Q: What are the two sequences?

A: The target is a DUF1292 domain-containing protein from Brevibacillus: MKFYELHDPYYALIKAPDKNEAIKVYTEHVADDDGTLHEEIREVDRDYALVSFSKGSTEDNEKVPIKEILDDFTKDGSAVLLISRELL

The starting binder is a nanobody: EVQLVESGGGLVQAGGSLRLSCAASGFRSIMILDTWYRQAPGKEREWVAAINFIRRLTYADSVKGRFTISRDNSKNTVYLQMNSLKPEDTAVYYCNVESRSAAEGRYDYWGQGTQVTVSS

This is the structural model for those sequences.
Amino acid sequence: MKFYELHDPYYALIKAPDKNEAIKVYTEHVADDDGTLHEEIREVDRDYALVSFSKGSTEDNEKVPIKEILDDFTKDGSAVLLISRELL
Amino acid sequence: EVQLVESGGGLVQAGGSLRLSCAASGFRSIMILDTWYRQAPGKEREWVAAINFIRRLTYADSVKGRFTISRDNSKNTVYLQMNSLKPEDTAVYYCNVESRSAAEGRYDYWGQGTQVTVSS
């Protein structure tokens, strides 16, 4: 499983097997493809994704157990891990 | 079809505990906010507790320290652990899920409610 970031029009961190699936997940849950997503999507390292996910998931709640974060991060299948706070 | 099913309500003596569950099924969009509400007979619906996509927790002052909201993402289920129950906690408890998709924006879904009765 690989990890991807997109910043425009909204930020998202996505877990997916490849770029095409990541764009599909983004356009399903976050925002339509304006024709630029394939050029703007960036694969990120697993370590970077895990740290980003942990910080974003605990910013307002320090008591979230590390095991819960790891279980969500390692869960099978494609997923949106983080999404722009504007959409929350 | 999206469905929310509350369970875990019942009759309990004051000082007791209950755990409510809100099981979600049929979702094809991400759940951005899970909220418990309650409504006692003759009263307006009252917000109780919420957990959002990034696990921010919020509680009404009347339940803070006694109730705990949590989520198990592997089961698509939100829980409300209710401790030190009081007669004034008697109400129908409702689960609300706000979800998001790119095509449809934000939607609310409501469960049917589960009755909690706290006897003195």

Residues are numbered sequentially along each chain, not by an antibody scheme. All structures here are computed, as is every judgment that a mutation strengthens, weakens or preserves binding.

Q: Where does the nanobody sit?

A: It covers the target's hydrophobic strand from Val80 to Ile83 and its tail, ending in Leu87 and Leu88. On one side lies the stretch from Thr27 to Asp32. On the other are Gly56, Ser57, a loop carrying Asp60, Asn61 and Val64, and a helix with acidic Glu68 and Asp72.

Q: What happens to binding when the nanobody carries R100K?

A: It probably deteriorates sharply. In CDR3, Arg100 hydrogen-bonds to the backbone of the target's Val30 and rests against Leu87. With lysine, no reliable pose emerges. The positive charge is retained, which suggests that arginine's reach and its flat group of hydrogen-bond donors matter.

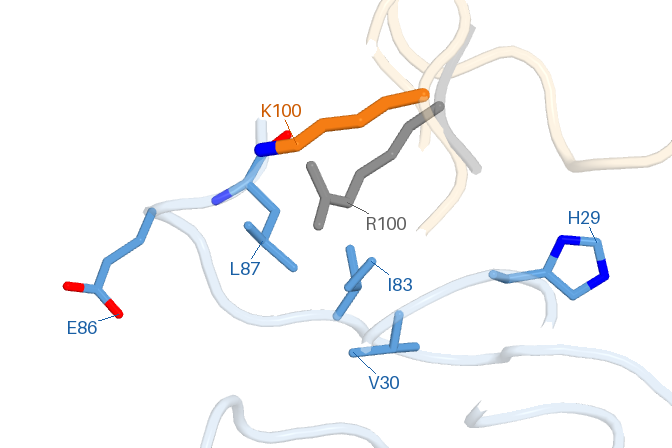
R100K laid onto the earlier design's pose, with the old side chain gray, the new one orange, and target residues, including His29, Val30 and Leu87, blue. In every panel, a dashed line is a polar contact in that particular model; the text follows the consensus of the predictions, so the two can differ.

Q: Does binding rise after I32V?

A: No, it is predicted to fall. Ile32 in CDR1 lies against the target's Leu88, and with valine the binder's placement becomes uncertain. Losing a methyl group may loosen that contact in this design.

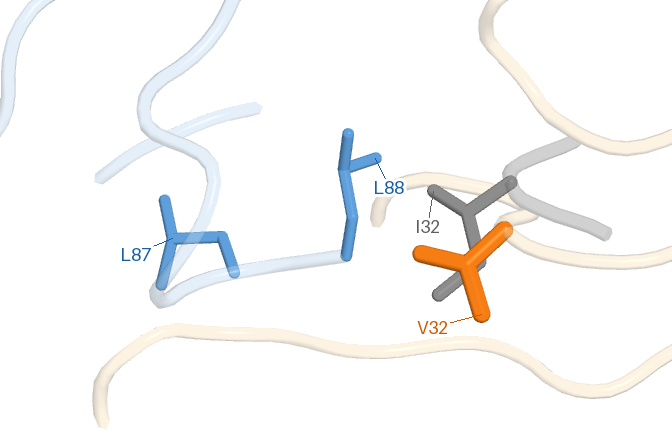
I32V beside the target's Leu87 and Leu88.

Q: Does R28N give better affinity than the best design so far?

A: No, predicted affinity is about equal. Arg28 in CDR1 only grazes the target's Glu28 and His29, and asparagine grazes just His29, so there seems little to lose. The starting design stays.

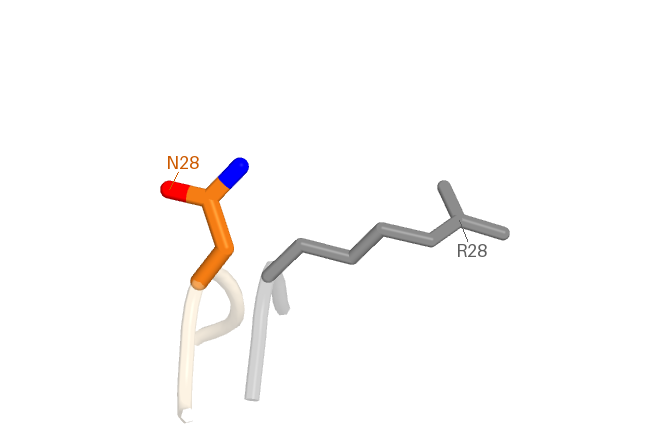
R28N, with no target residue close enough to be drawn.

Q: Is the I54M variant predicted to bind more strongly?

A: Yes, it appears to. Ile54 in CDR2 touches the target's Gly56, Ser57 and Leu88. Methionine trades Ser57 for Leu82, although the binder's Phe53 loses touch with Leu88. The longer, flexible side chain plausibly reaches the hydrophobic strand better. I54M is carried forward.

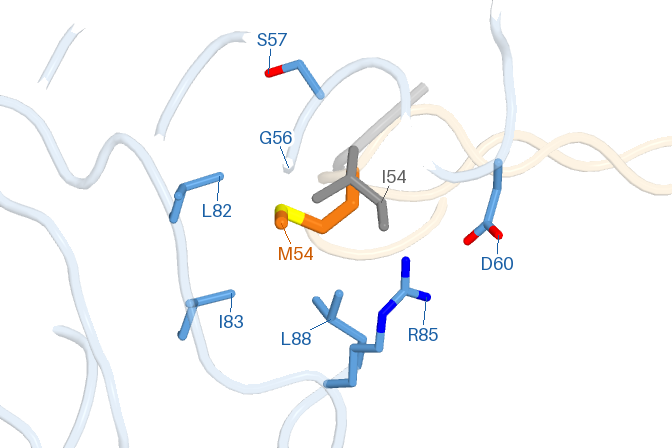
I54M among the target's Gly56, Ser57, Leu82 and Leu88.

Q: I need a binder at least as good as this one. Does R100L clear that bar?

A: No, it is predicted to fall far short. Arg100 now hydrogen-bonds to the backbone of both His29 and Val30 on the target. Leucine might suit the target's Leu87, but its side chain cannot form those bonds, and no dependable complex results.

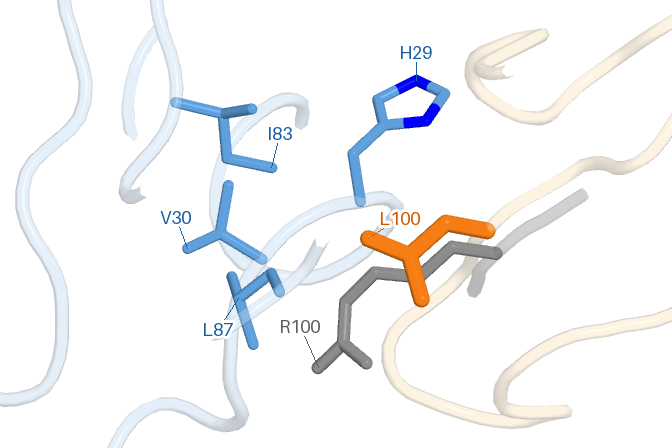
R100L near the target's His29, Val30 and Leu87.

Q: What happens with R100I?

A: Binding probably deteriorates sharply here too, with no settled pose. Isoleucine likewise offers no side-chain donor to the target's backbone. Apparently neither hydrophobic bulk nor charge alone replaces this arginine.

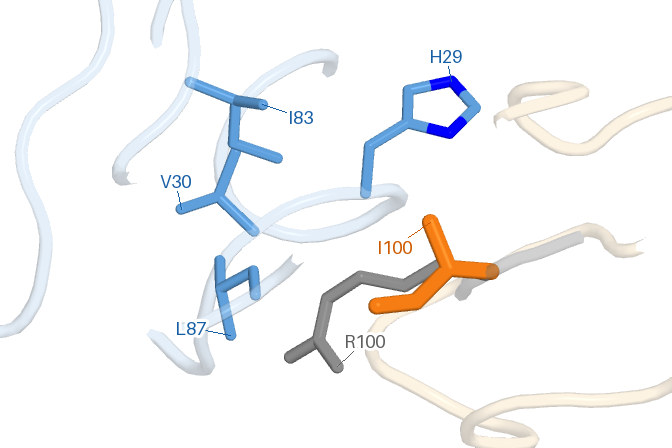
R100I near the target's His29, Val30 and Leu87.

Q: Does binding rise after F53Y?

A: No, it is expected to fall. Phe53 in CDR2 lies against the target's Val80 and Ile83. Tyrosine hydrogen-bonds to the Val80 backbone and touches Leu88, but gives up the earlier packing. Accommodating a hydroxyl may shift the ring, at a cost the new bond does not repay.

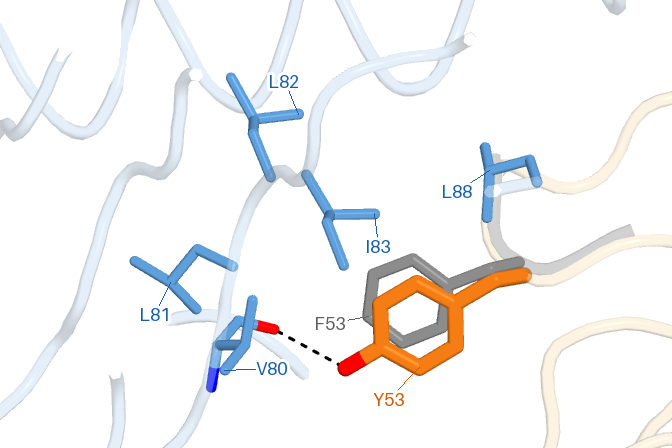
F53Y beside the target's Val80 to Ile83 and Leu88.

Q: Does I32V give better affinity now that Met54 is present?

A: No, predicted affinity is about equal. This time valine keeps the contact with the target's Leu88, and the binder's Phe53 regains its own. The cost of a mutation evidently can depend on its surroundings. Ile32 stays.

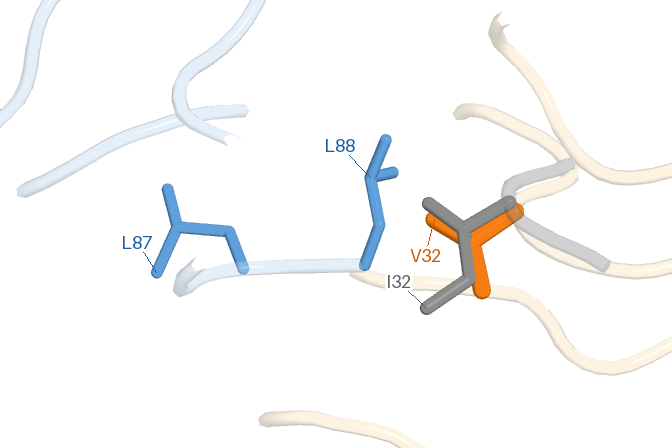
I32V in the Met54 design, beside the target's Leu87 and Leu88.

Q: Is the R55V variant predicted to bind more strongly?

A: No, it appears far weaker. Arg55 in CDR2 forms salt bridges with the target's Glu68 and Asp72, hydrogen-bonds to Ser57, lies against Val64 and bonds through its backbone to Asn61. Short, uncharged valine cannot bridge to those acids, which may be why no convincing pose remains.

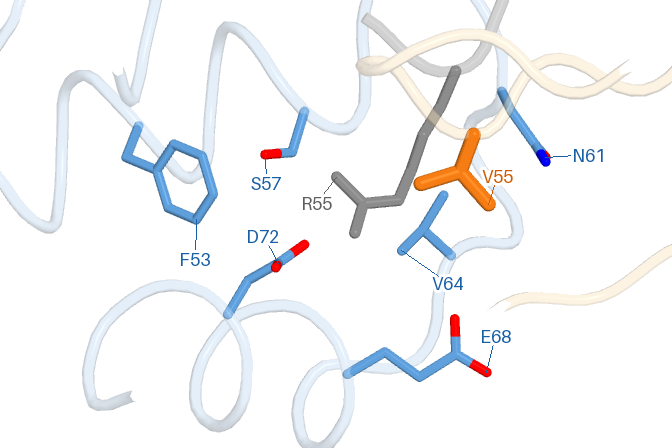
R55V with the target's Ser57, Asn61, Val64, Glu68 and Asp72.

Q: Does L57P at least equal the best design so far?

A: Yes, it is predicted to match it. Leu57 in CDR2 rests on the target's Asn61, whereas proline merely brushes Asp60 and Asn61. Elsewhere, the binder's Ile30 gains contact with Val80 while its Arg55 loses the Glu68 salt bridge. These shifts may cancel, and Leu57 is retained.

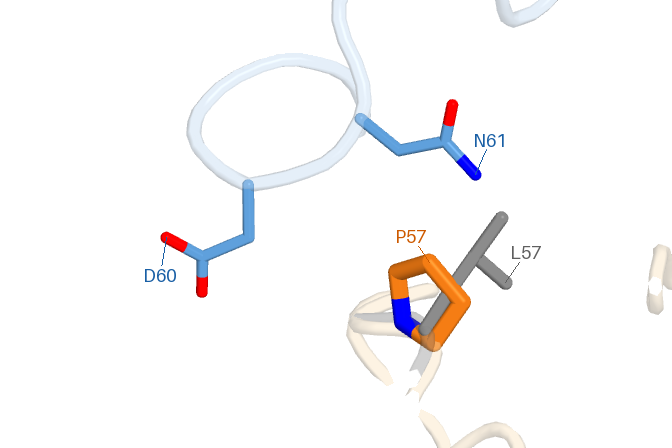
L57P beside the target's Asp60 and Asn61.

Q: What happens when the binder carries I30L?

A: Binding probably improves. Ile30 in CDR1 touches the target's His29, and leucine keeps that contact while adding Val80. The two side chains are the same size, so branching farther from the backbone seems to suit the hydrophobic strand better. The best design so far is now I30L/I54M.

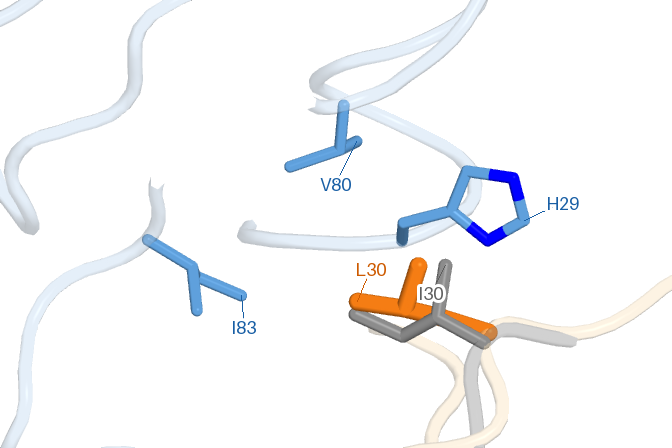
I30L with the target's His29, Val80 and Ile83.

Q: Does binding rise after I32Y?

A: No, it is predicted to fall steeply. Where Ile32 fits against the target's Leu88, tyrosine leaves the binder without a trustworthy pose. The space probably suits a compact aliphatic side chain and cannot take a large ring.

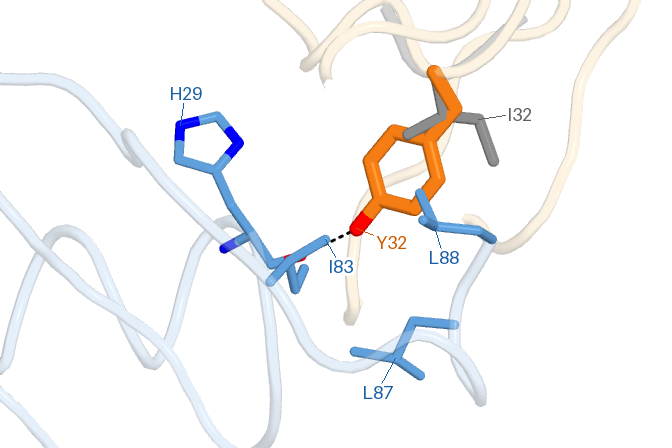
I32Y among the target's His29, Ile83, Leu87 and Leu88.

Q: Does R56Y give better affinity?

A: No, predicted affinity is poorer. Both arginine and tyrosine at this CDR2 position lie against the target's Asp60, so the contacts alone do not explain it. Positive charge may help near that acid, with which Arg56 forms a salt bridge in the starting design.

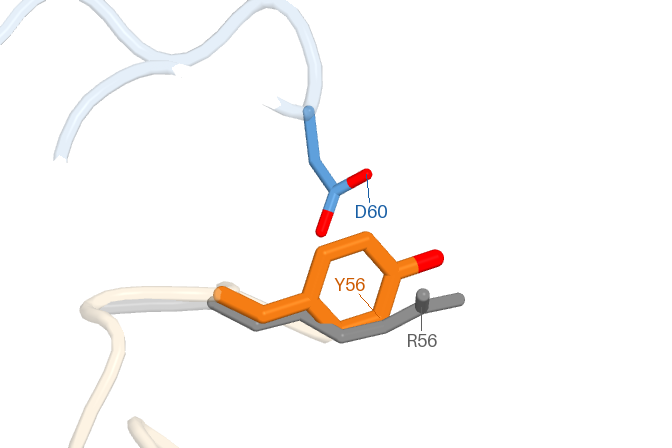
R56Y beside the target's Asp60.

Q: Is the F53L variant predicted to bind more strongly?

A: No, it appears much weaker. In the best design so far, Phe53 spans the target's Val80, Leu81, Leu82 and Ile83. Leucine only skims Ile83 and Leu88. Covering this strand seems to take a broad ring as well as hydrophobicity.

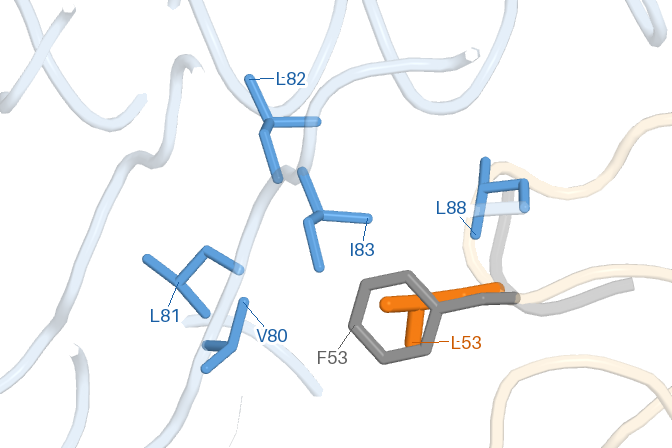
F53L beside the target's Val80 to Ile83 and Leu88.

Q: I need to hold on to the current level of binding. Does A102R manage that?

A: No, it is predicted to fall short. Ala102 in CDR3 touches the target's Ala31 and shares a backbone-to-backbone hydrogen bond with Glu28. Arginine keeps that bond, adds one to the Thr27 backbone and forms a salt bridge with Asp32. However, the Ala31 contact goes, and the binder's Phe53 loses Leu81. Exposed polar contacts may not compensate for disturbed packing.

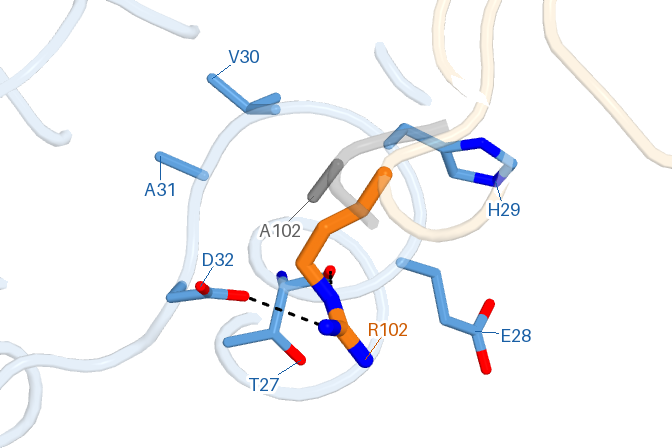
A102R along the target's Thr27 to Asp32.

Q: What happens with L57D?

A: Binding probably deteriorates sharply. Aspartate replaces leucine's packing on the target's Asn61 with a hydrogen bond, but the binder's framework residue Asn73 loses its hold on Asp72 and Lys75. A negative charge near the target's Asp60 could be unsettling the pose.

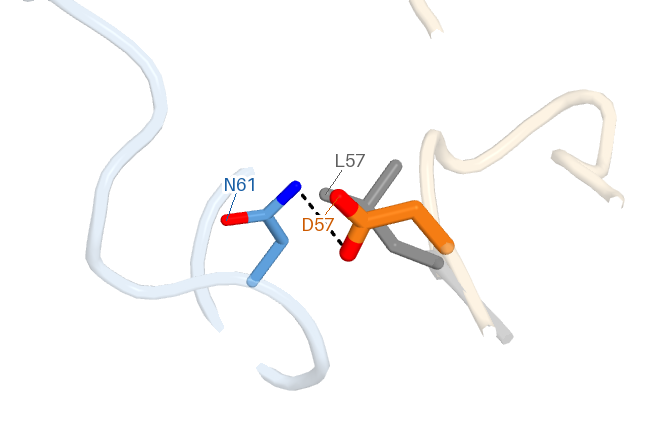
L57D beside the target's Asn61.

Q: Does binding rise after L57Y?

A: No, it is predicted to fall steeply. Tyrosine rests on the target's Asn61 just as leucine does, so the contacts leave this unexplained. Since proline is tolerated, the position may prefer a modest nonpolar side chain.

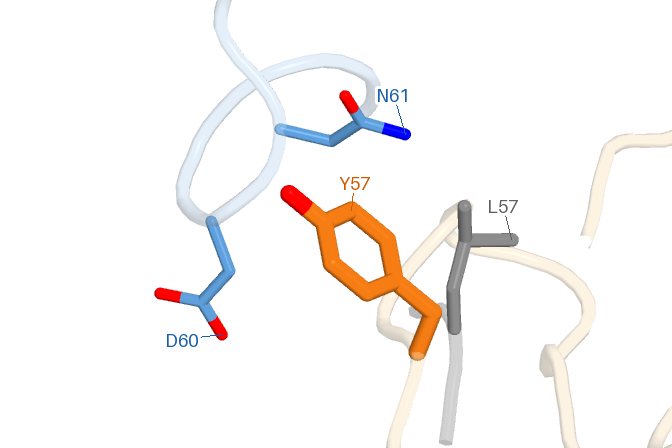
L57Y beside the target's Asp60 and Asn61.

Q: Does M54Y give better affinity than the best design so far?

A: Yes, predicted affinity is better. Tyrosine keeps methionine's contacts with the target's Gly56, Leu82 and Leu88, adds Arg85, and hydrogen-bonds to the Ile83 backbone. There appears to be room for a ring here and, unlike at binder position 53, the new bond comes without sacrificing packing. M54Y is carried forward.

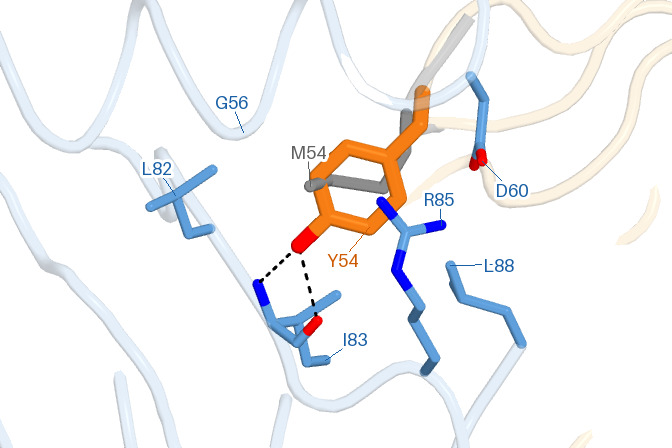
M54Y among the target's Gly56, Leu82, Ile83, Arg85 and Leu88.

Q: Is the A102E variant predicted to bind more strongly?

A: No, it appears far weaker. Ala102 sits against the target's Glu28 and Ala31, and glutamate yields no credible pose. As arginine also does worse, size may be part of the problem, with repulsion from the target's Glu28 and Asp32 perhaps adding to it.

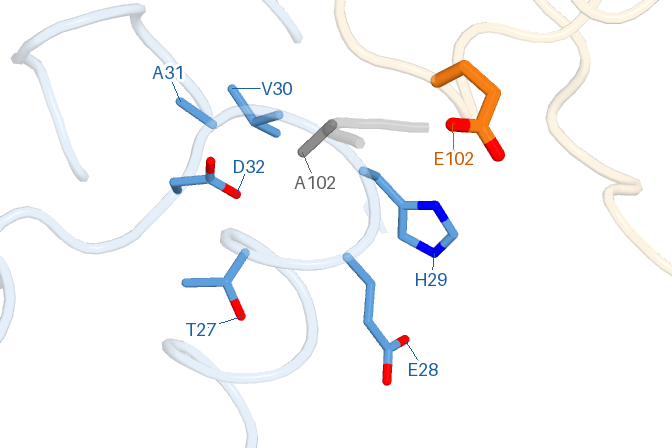
A102E laid onto the earlier design's pose, along the target's Thr27 to Asp32.

Q: Which design comes out best overall?

A: The one carrying I30L/I54Y relative to the start, with position 54 changed by way of methionine. It is predicted to bind far better than the starting nanobody, and its interface is modelled with confidence.

Its sequence is: EVQLVESGGGLVQAGGSLRLSCAASGFRSLMILDTWYRQAPGKEREWVAAINFYRRLTYADSVKGRFTISRDNSKNTVYLQMNSLKPEDTAVYYCNVESRSAAEGRYDYWGQGTQVTVSS

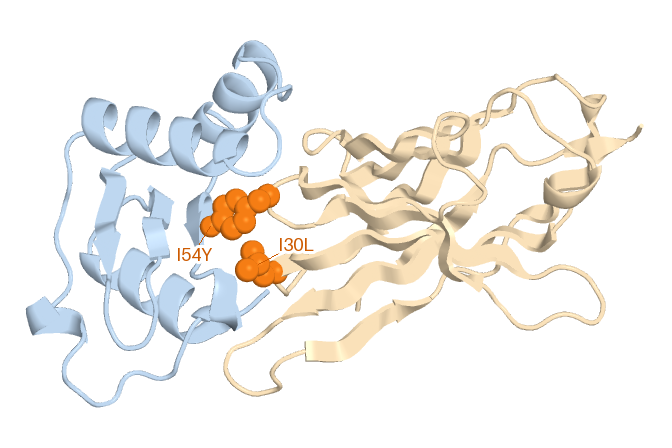
The whole final complex, with the target pale blue, the binder pale orange, and the changed side chains, Leu30 and Tyr54, as orange spheres.

Q: What does this target want from a binder?

A: The predictions favor close hydrophobic coverage of its Val80 to Ile83 strand and Leu88. On the binder, that means phenylalanine at 53, tyrosine at 54 to combine packing with a backbone hydrogen bond, leucine at 30, and a compact aliphatic residue at 32, where isoleucine is safer than valine.

Around that core, they favor arginines: binder Arg55 for the target's Glu68 and Asp72, Arg100 for the His29 and Val30 backbone, and Arg56 beside Asp60. The binder's Asn73 and Arg106 also hydrogen-bond to the target in the final model, though no variant tests them.

On the binder, the predictions argue against replacing those first three arginines or Phe53, enlarging Ala102, placing tyrosine at 32 or 57, and putting acids at 57 or 102, near the target's own. An added hydrogen bond or salt bridge seems to pay only when the existing packing survives.